Side-chain swaps in a nanobody against an AIG2-like gamma-glutamyl cyclotransferase

The starting design was a 124-residue nanobody (VHH) that sat with its CDR3 along a strand of the target, an AIG2-like gamma-glutamyl cyclotransferase from Gammaproteobacteria, and with CDR1, CDR2 and part of its framework around a nearby helix. Nothing was measured experimentally; all structures and binding effects here were computed.

Target sequence: MNWYFAYGSNMNPARMQARGMTVLEALSGHLPGYSLCFNKRAADRAPGRAYANIRHQREGRVEGVLYRLADAGEIAKLDHFEGTPIYYSRECLPIVAAHGVQPAWVYIANPAFREEGLLPSADYLAHLLAGRELLSEAYWSTLAAWSVHPD

Starting nanobody: EVQLLESGGGEVQPGGSLRLSCAASGFPLYDYISSWYRQAPGKQREWVSTIEKSGGIFYAESVKGRFTISRDNAKNTLYLQMSSLRAEDTAVYYCATLLTTRRTRDSVRFEQYWGQGTLVTVKP

The two are predicted to dock like this:
């Protein structure tokens, strides 16, 4: 499978490039039945801060960027940066895009590394905001208004 | 038609400064994501810094606080101001631009263009 759905900092194509990913195309996509949260605990050097995650929510909807990767082997490069299988697990989920439902890789934080009450840093959130071209205006505005850790 | 030409590399003492320039031709630099990368001998190319179309700026942790990326739209030129240089900053520095073409309302295609690089050597 060469499709990857990014809902966090990898919505920024510059981040994908920095991680050595060969991306051919990006599409708007969404995942019904989930909601975005910031409950993946950051490393010890960033107390109180969190990274993006998704959780089940019956009426929820997560928007993101659906990337077409150069080949099926490309996703393994991201496993290193996501700390898979320790911090995030990679799952195949049905992403809704303009061409229909597309099975794609999605990273979900493992339960041992989830913590409530945390906030993303402004620098981290800026990576999500960089996905603007492929997000709905309403969804992007919700991200832009998200509370951030004061640093 | 698309061309990126780096300049400003050279030898410098530890703690010194250099300014790299990347002159773009064939496209307006401000419409695209522009980045600096570097490659040390025997290592993989690594990302250094990015300036986005909207002006958002990001740095690799190893250079944050020491390097400054900027863009002069009138000159169609990208810059990297490097200060507090260290031996580990020795590398060939590349300018890169990610051209995005909207295919539909819901999709974009990527093409990346690279310069030929400029060598920065920080003496031991």
């Amino acid at each position: 499978m060469n499709w990857y759905f990014a809902y966090g900092s990898n919505m920024n194509p510059a981040r994908m490039q920095a991680r050595g990913m060969t991306v051919l195309e990006a599409l708007s996509g969404h995942l019904p039945g989930y909601s975005l949260c910031f409950n993946k605990r950051a490393a010890d050097r960033a107390p109180g801060r969190a990274y993006a995650n998704i959780r089940h929510q019956r009426e929820g909807r997560v928007e993101g960027v659906l990337y077409r990767l150069a080949d099926a082997g490309e996703i393994a490069k991201l496993d290193h940066f996501e700390g898979t299988p320790i911090y995030y697990s990679r799952e195949c989920l049905p992403i809704v895009a303009a061409h229909g439902v597309q099975p794609a890789w999605v990273y979900i934080a493992n339960p041992a590394f989830r913590e409530e009450g945390l906030l993303p840093s402004a620098d981290y959130l800026a990576h999500l905001l960089a996905g603007r071209e492929l997000l709905s205006e309403a969804y992007w505005s919700t991200l832009a208004a998200w509370s951030v850790h004061p640093d | 038609e698309v061309q990126l030409l780096e300049s400003g590399g050279g030898e410098v003492q530890p703690g010194g400064s250099l300014r790299l320039s990347c002159a773009a031709s064939g496209f307006p630099l401000y419409d695209y994501i522009s980045s600096w990368y570097r490659q040390a001998p025997g290592k993989q190319r690594e990302w250094v810094s990015t300036i986005e179309k909207s002006g958002g700026i990001f740095y690799a942790e190893s250079v944050k606080g020491r390097f400054t990326i900027s863009r002069d739209n009138a000159k169609n030129t990208l810059y990297l101001q490097m200060s507090s240089l260290r031996a580990e900053d020795t590398a060939v520095y590349y300018c890169a631009t990610l051209l995005t073409t909207r295919r539909t309302r819901d999709s974009v295609r990527f093409e990346q263009y690279w310069g030929q690089g400029t060598l920065v050597t920080v003496k031991p």

Numbering runs sequentially along each chain, not by an antibody scheme. In CDR3, binder D106 and V108 paired backbone to backbone with target S28 and A26, while binder F110 lay between that strand and target P13. On the helix, binder I33 covered target P13 and A14, binder W47 met target A18, and binder L98 and Q112 flanked target Q17. Each trial changed the binder and was compared with the baseline, meaning the best design up to that point.

Trial 1 made E52F in CDR2, where the glutamate had hydrogen-bonded to target N12. The swap appeared highly detrimental to predicted binding. The nanobody could no longer be placed reliably, perhaps because a bulky nonpolar ring fitted poorly beside this polar residue.

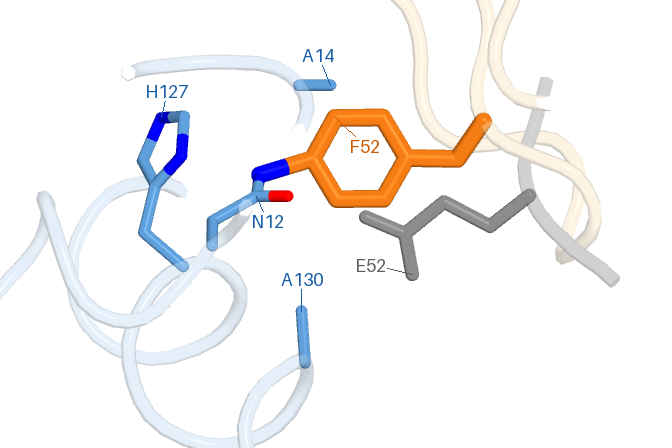
E52F near target N12, A14, H127 and A130, with the old side chain in gray, the new one in orange and target residues in blue. In every panel, a dashed line is a polar contact in that particular model; a bond that most other predictions lack is treated as absent in the text.

Trial 2 made R102N in CDR3. The arginine had held target E133 through a salt bridge and a hydrogen bond to its backbone. The modelled interface was plausibly much less stable afterwards. No dependable pose emerged; a short, neutral asparagine probably lacked both the reach and the charge to hold E133.

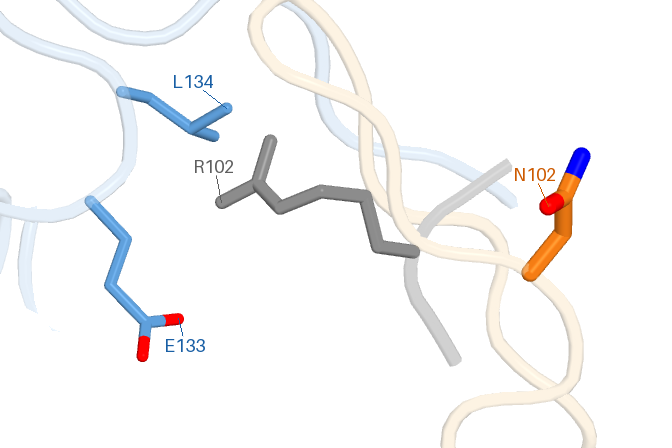
R102N beside target E133 and L134.

Trial 3 made E52D, shortening the side chain that had bonded to target N12. The predicted association seemed to improve, and this became the baseline. D52 had no persistent target contact, but its binder neighbour K53 gained a salt bridge to target E133. The shorter acid may have let CDR2 settle where the lysine could reach its partner.

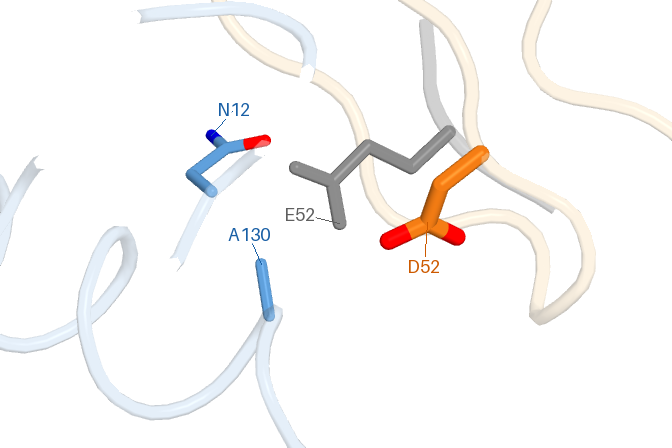
E52D with target N12 and A130.

Trial 4 combined K53R, D106Q and F110L. Binder K53 had paired with target E133, D106 had met target S28 and A98, and F110 had nestled among target P13, V23 through A26, and Y67. With these swaps, computed binding appeared greatly diminished. The complex was too uncertain to read. Losing the broad aromatic contact was a reasonable suspect, though the three effects could not be separated.

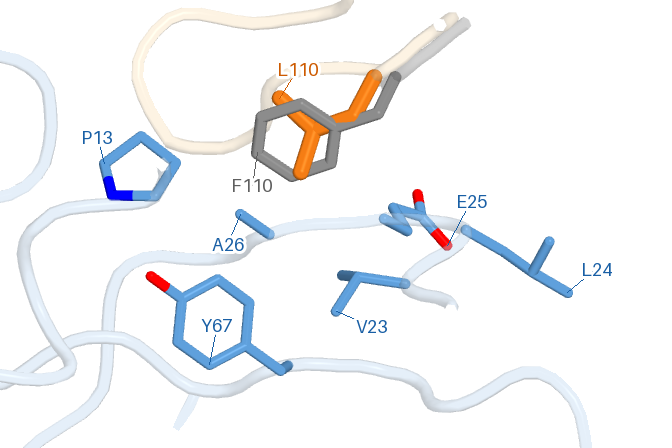
F110L among target P13, V23, L24, E25, A26 and Y67.

Trial 5 combined I57T, F58Q and D106Y. Binder I57 had lacked a lasting contact, F58 had only grazed target N12, and D106 had rested against target S28 and A98. The prediction was that binding went up, and all three swaps entered the baseline. Q58 hydrogen-bonded to the backbone of target A14 and leaned on target R15 and H127. Y106 kept the backbone bond to S28 and the contact with A98, while T57 remained unengaged. Binder R103 gained a salt bridge to target E133 and binder R109 met target E25, although binder R102, V108 and F110 gave up some contact. The glutamine's hydrogen bond offered an attractive explanation, but no swap was tested alone.

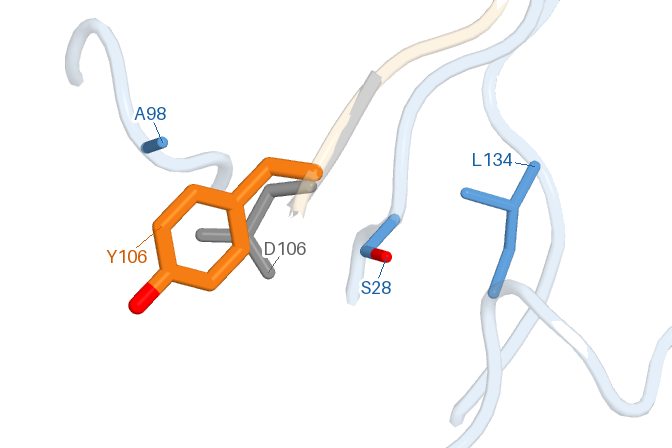
D106Y with target S28, A98 and L134.

Trial 6 combined R103H, V108Y and F110V. Binder R103 had bridged to target E133, V108 had paired with the backbone of target A26, and F110 had covered target P13 and the strand. The model suggested that the set likely weakened binding severely. It gave no trustworthy arrangement, possibly because charge and shape had changed together along CDR3.

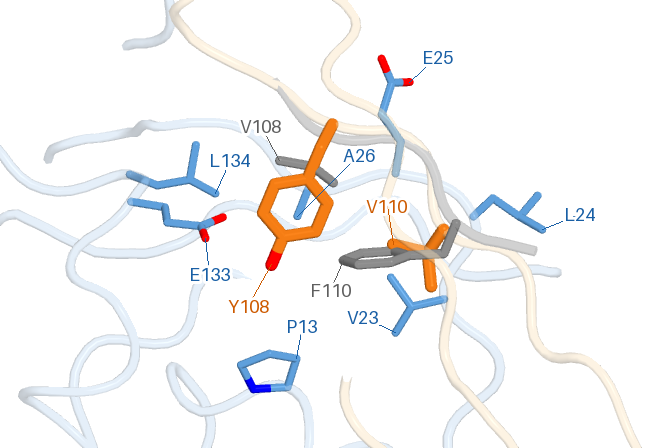
F110V and V108Y with target P13, V23 through A26, E133 and L134.

Trial 7 combined K53N, R109E and Q112L. Binder K53 had paired with target E133, R109 had lain against target E25 near the like-charged target R68, and Q112 had hydrogen-bonded to target Q17. The combination appeared very harmful to predicted binding, and the pose was unresolved. Any relief of repulsion from R68 was presumably outweighed by removing polar partners and placing an acid beside E25.

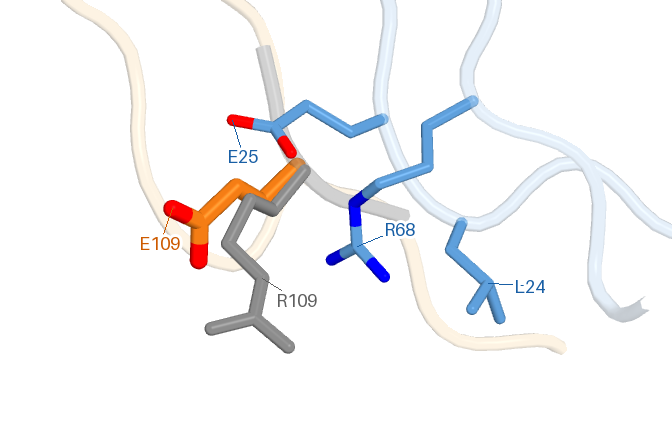
R109E near target L24, E25 and R68.

Trial 8 made Q58P, replacing the glutamine that had bonded to target A14 and touched target R15 and H127. The computed interface was plausibly far less stable, with no reliable placement. Proline cannot donate that hydrogen bond, and its constrained backbone may also have distorted the end of CDR2.

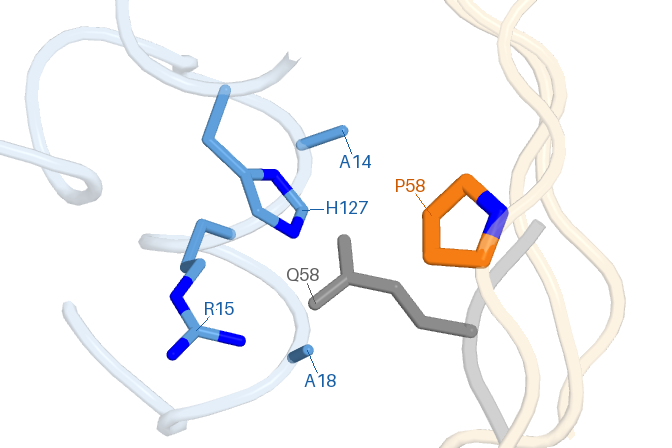
Q58P with target A14, R15, A18 and H127.

Trial 9 combined D52G, K53L and R105N. Binder D52 had brushed target N12 and A14, K53 had bridged to target E133, and R105 had skimmed target S28 and E133. The modelled association seemed to deteriorate. G52 and N105 made only glancing contacts, and L53 had no steady partner. The missing salt bridge was the clearest difference, though added flexibility from glycine could have contributed.

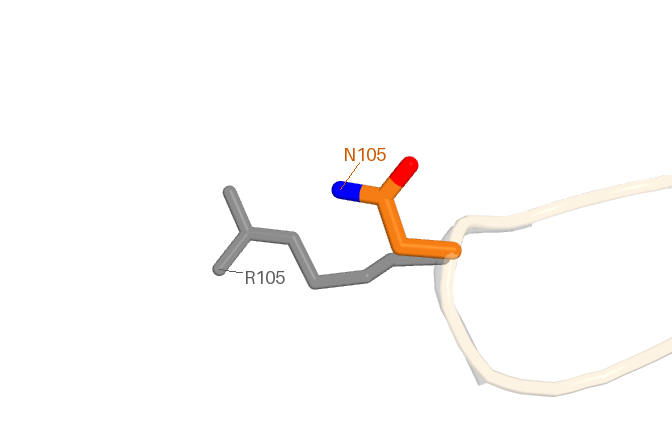
R105N, with no target residue near enough to draw.

Trial 10 combined L98S, R105L and Q112S. Binder L98 and Q112 had both engaged target Q17, whereas R105 had sat at the fringe of target S28 and E133. In their new form, these positions appeared to leave predicted binding sharply diminished. No convincing pose was found. The serines were probably too short to enclose Q17, although a role for R105L could not be excluded.

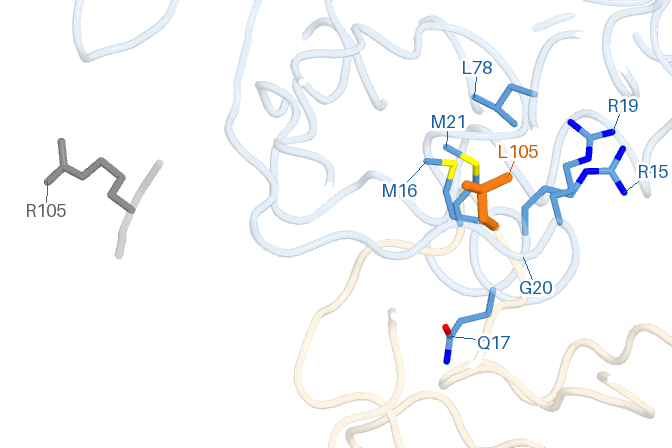
R105L, laid onto the earlier design's pose, with target R15, M16, Q17, R19, G20, M21 and L78.

Trial 11 made L98H, at the leucine that had rested against target Q17. The computed call was that binding went down steeply. The binder's position became uncertain, suggesting that a flat, polar ring could not stand in for leucine's branched hydrocarbon.

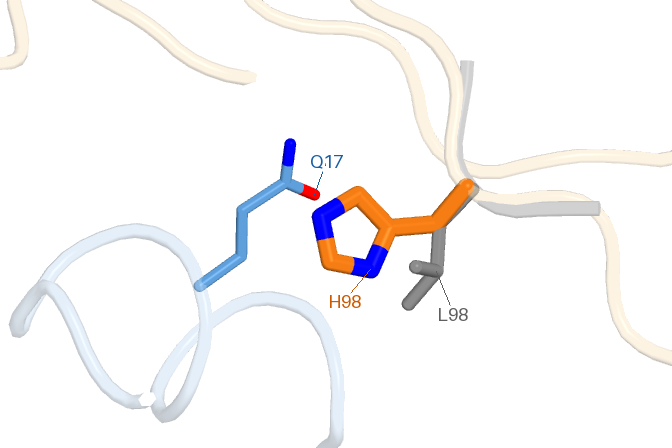
L98H beside target Q17.

Trial 12 made L98Q at the same contact with target Q17. According to the model, this likely diminished binding. Q98 only brushed target P13 and Q17. Flexible glutamine may have been easier to accommodate than histidine, but neither polar residue seemed to reproduce the leucine's packing.

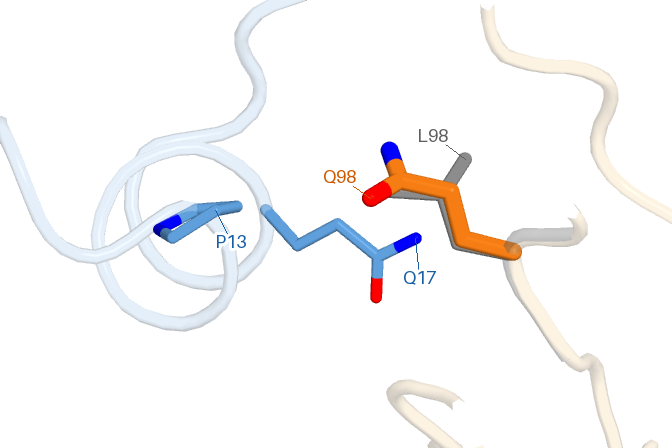
L98Q with target P13 and Q17.

Trial 13 made K53S, changing only the lysine that had paired with target E133. The swap appeared strongly detrimental to predicted binding and left no well-defined complex. Serine offers neither positive charge nor length, so the result supported the idea that this salt bridge anchored CDR2.

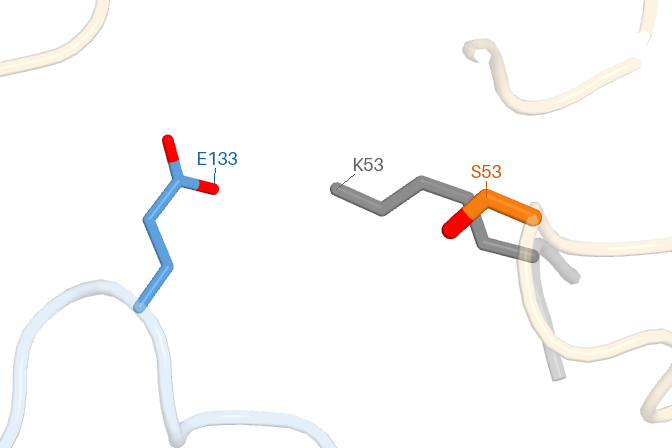
K53S beside target E133.

Trial 14 made F110V. The phenylalanine had contacted target P13, V23, E25 and A26, and its backbone had bonded to that of target L24. The modelled interface was plausibly much less stable. V110 kept the backbone bond and touched V23 through E25, but no longer reached P13 or A26. Binder R103 and R109 also lost their contacts, while binder R102 and Y106 gained some. Valine was probably too small to span the gap between strand and helix.

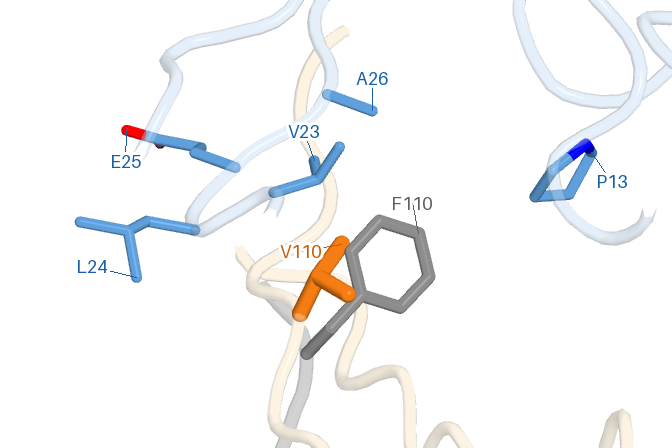
F110V among target P13, V23, L24, E25 and A26.

Trial 15 made V108D, where the valine's backbone had bonded to target A26. The predicted association seemed to deteriorate badly, and no credible pose remained. Even a backbone contact can depend on its side chain: valine favors an extended strand, whereas aspartate does so poorly and is costly to shield from water. Either property might have disrupted the pairing.

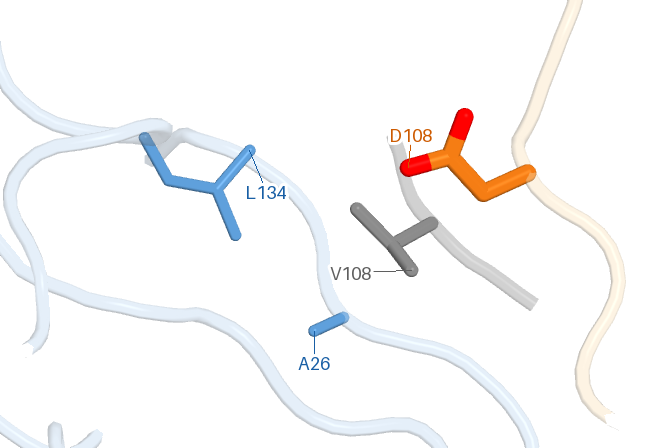
V108D, laid onto the earlier design's pose, with target A26 and L134.

Trial 16 combined I33F and S35H in CDR1 with F110I. Binder I33 had covered target P13 and A14, S35 had grazed target Q17, and F110 had linked target P13 with the strand. With these swaps, computed binding appeared much reduced. The nanobody shifted, leaving F33 without a steady partner and H35 only skimming A14 and Q17. I110 touched target V23, A26 and Y67 but lacked the backbone bond to target L24. New helix contacts, including binder Y37 against target A18, apparently failed to compensate. Extra bulk in CDR1 and the lost ring could both have driven the movement.

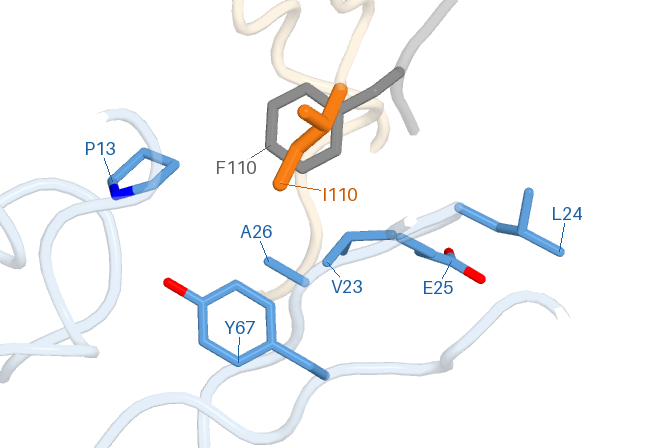
F110I with target P13, V23 through A26, and Y67.

Trial 17 made F110L, replacing the ring that had lain against target P13, V23, E25 and A26. The prediction was that binding went down. L110 retained the backbone bond to target L24 but packed only against V23. Binder R102 regained target E133, while binder L98, R103 and R109 lost contacts. Leucine cost less than valine, perhaps because it is larger, yet it did not match the ring's coverage.

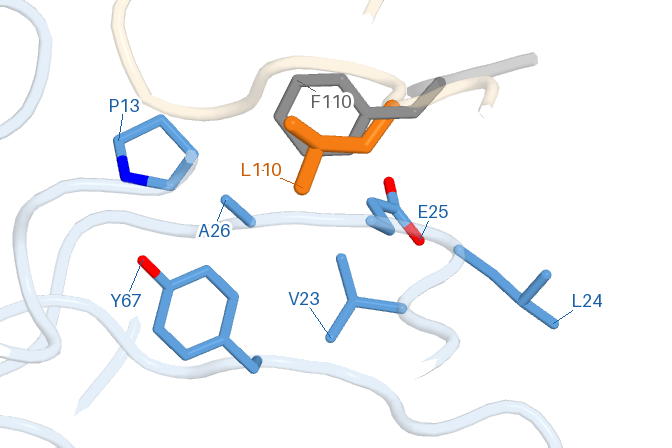
F110L with target P13, V23 through A26, and Y67.

Trial 18 made T104S, at a CDR3 threonine with no lasting target contact. By the model's account, this likely enhanced binding, and it became the baseline. S104 had no steady partner either. Nearby, binder R102 took over from R103 at target E133, making a salt bridge and a hydrogen bond to its backbone. Binder Y106 settled against target S28, and binder S107 left target L27. The serine's own contacts did not explain the gain; removing a methyl group may have let the loop rearrange.

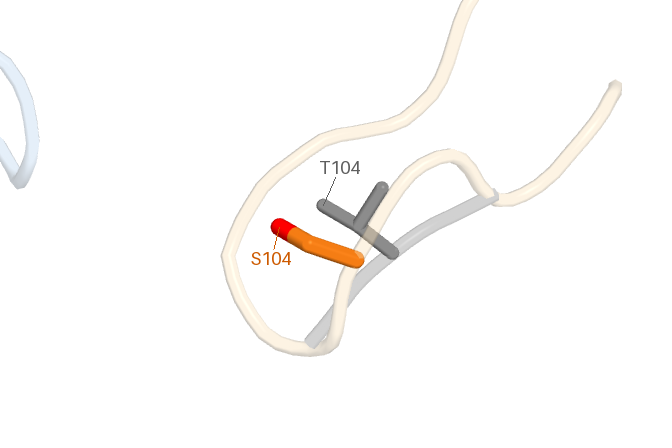
T104S, with no target residue close enough to show.

The best design carried E52D, I57T, F58Q, T104S and D106Y. It was predicted to bind far better than the start, and its interface was modelled with confidence.

Final nanobody: EVQLLESGGGEVQPGGSLRLSCAASGFPLYDYISSWYRQAPGKQREWVSTIDKSGGTQYAESVKGRFTISRDNAKNTLYLQMSSLRAEDTAVYYCATLLTTRRSRYSVRFEQYWGQGTLVTVKP

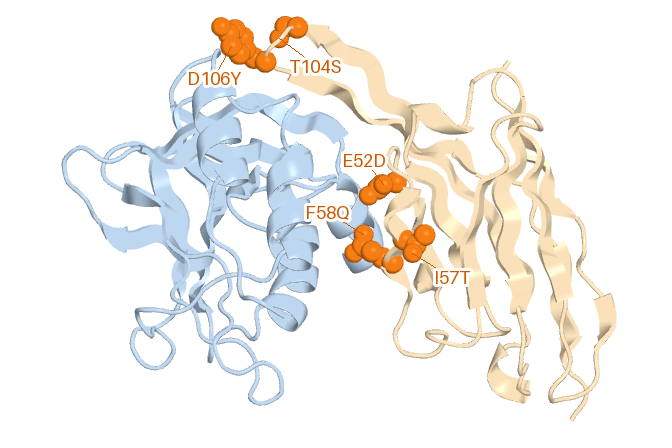
The whole final complex, with the target in pale blue, the binder in pale orange and side chains that differ from the start as orange spheres.

The predictions favored a binder that held the target's strand, its adjacent helix and its E133 together. Along the strand, that meant backbone pairing through binder positions 106, 108 and 110, with a strand-friendly valine at 108 and a broad phenylalanine ring at 110. Position 106 kept its pairing as either aspartate or tyrosine. At target E133, the preference was for long, positive side chains at binder 53 and 102, with a short aspartate at 52. In the best design, binder R103 and S107 also gave target E25 polar partners.

At the helix, the predictions favored nonpolar leucine at binder 98 and hydrogen-bonding glutamine at 58. Binder I33, W47, T50 and Q112 completed that surface, though none was tested alone. The changes they argued against were smaller aliphatic residues at 110, loss of positive charge at 53 or 102, polar replacements at 98, aspartate at 108, proline at 58 and a bulky ring at 52.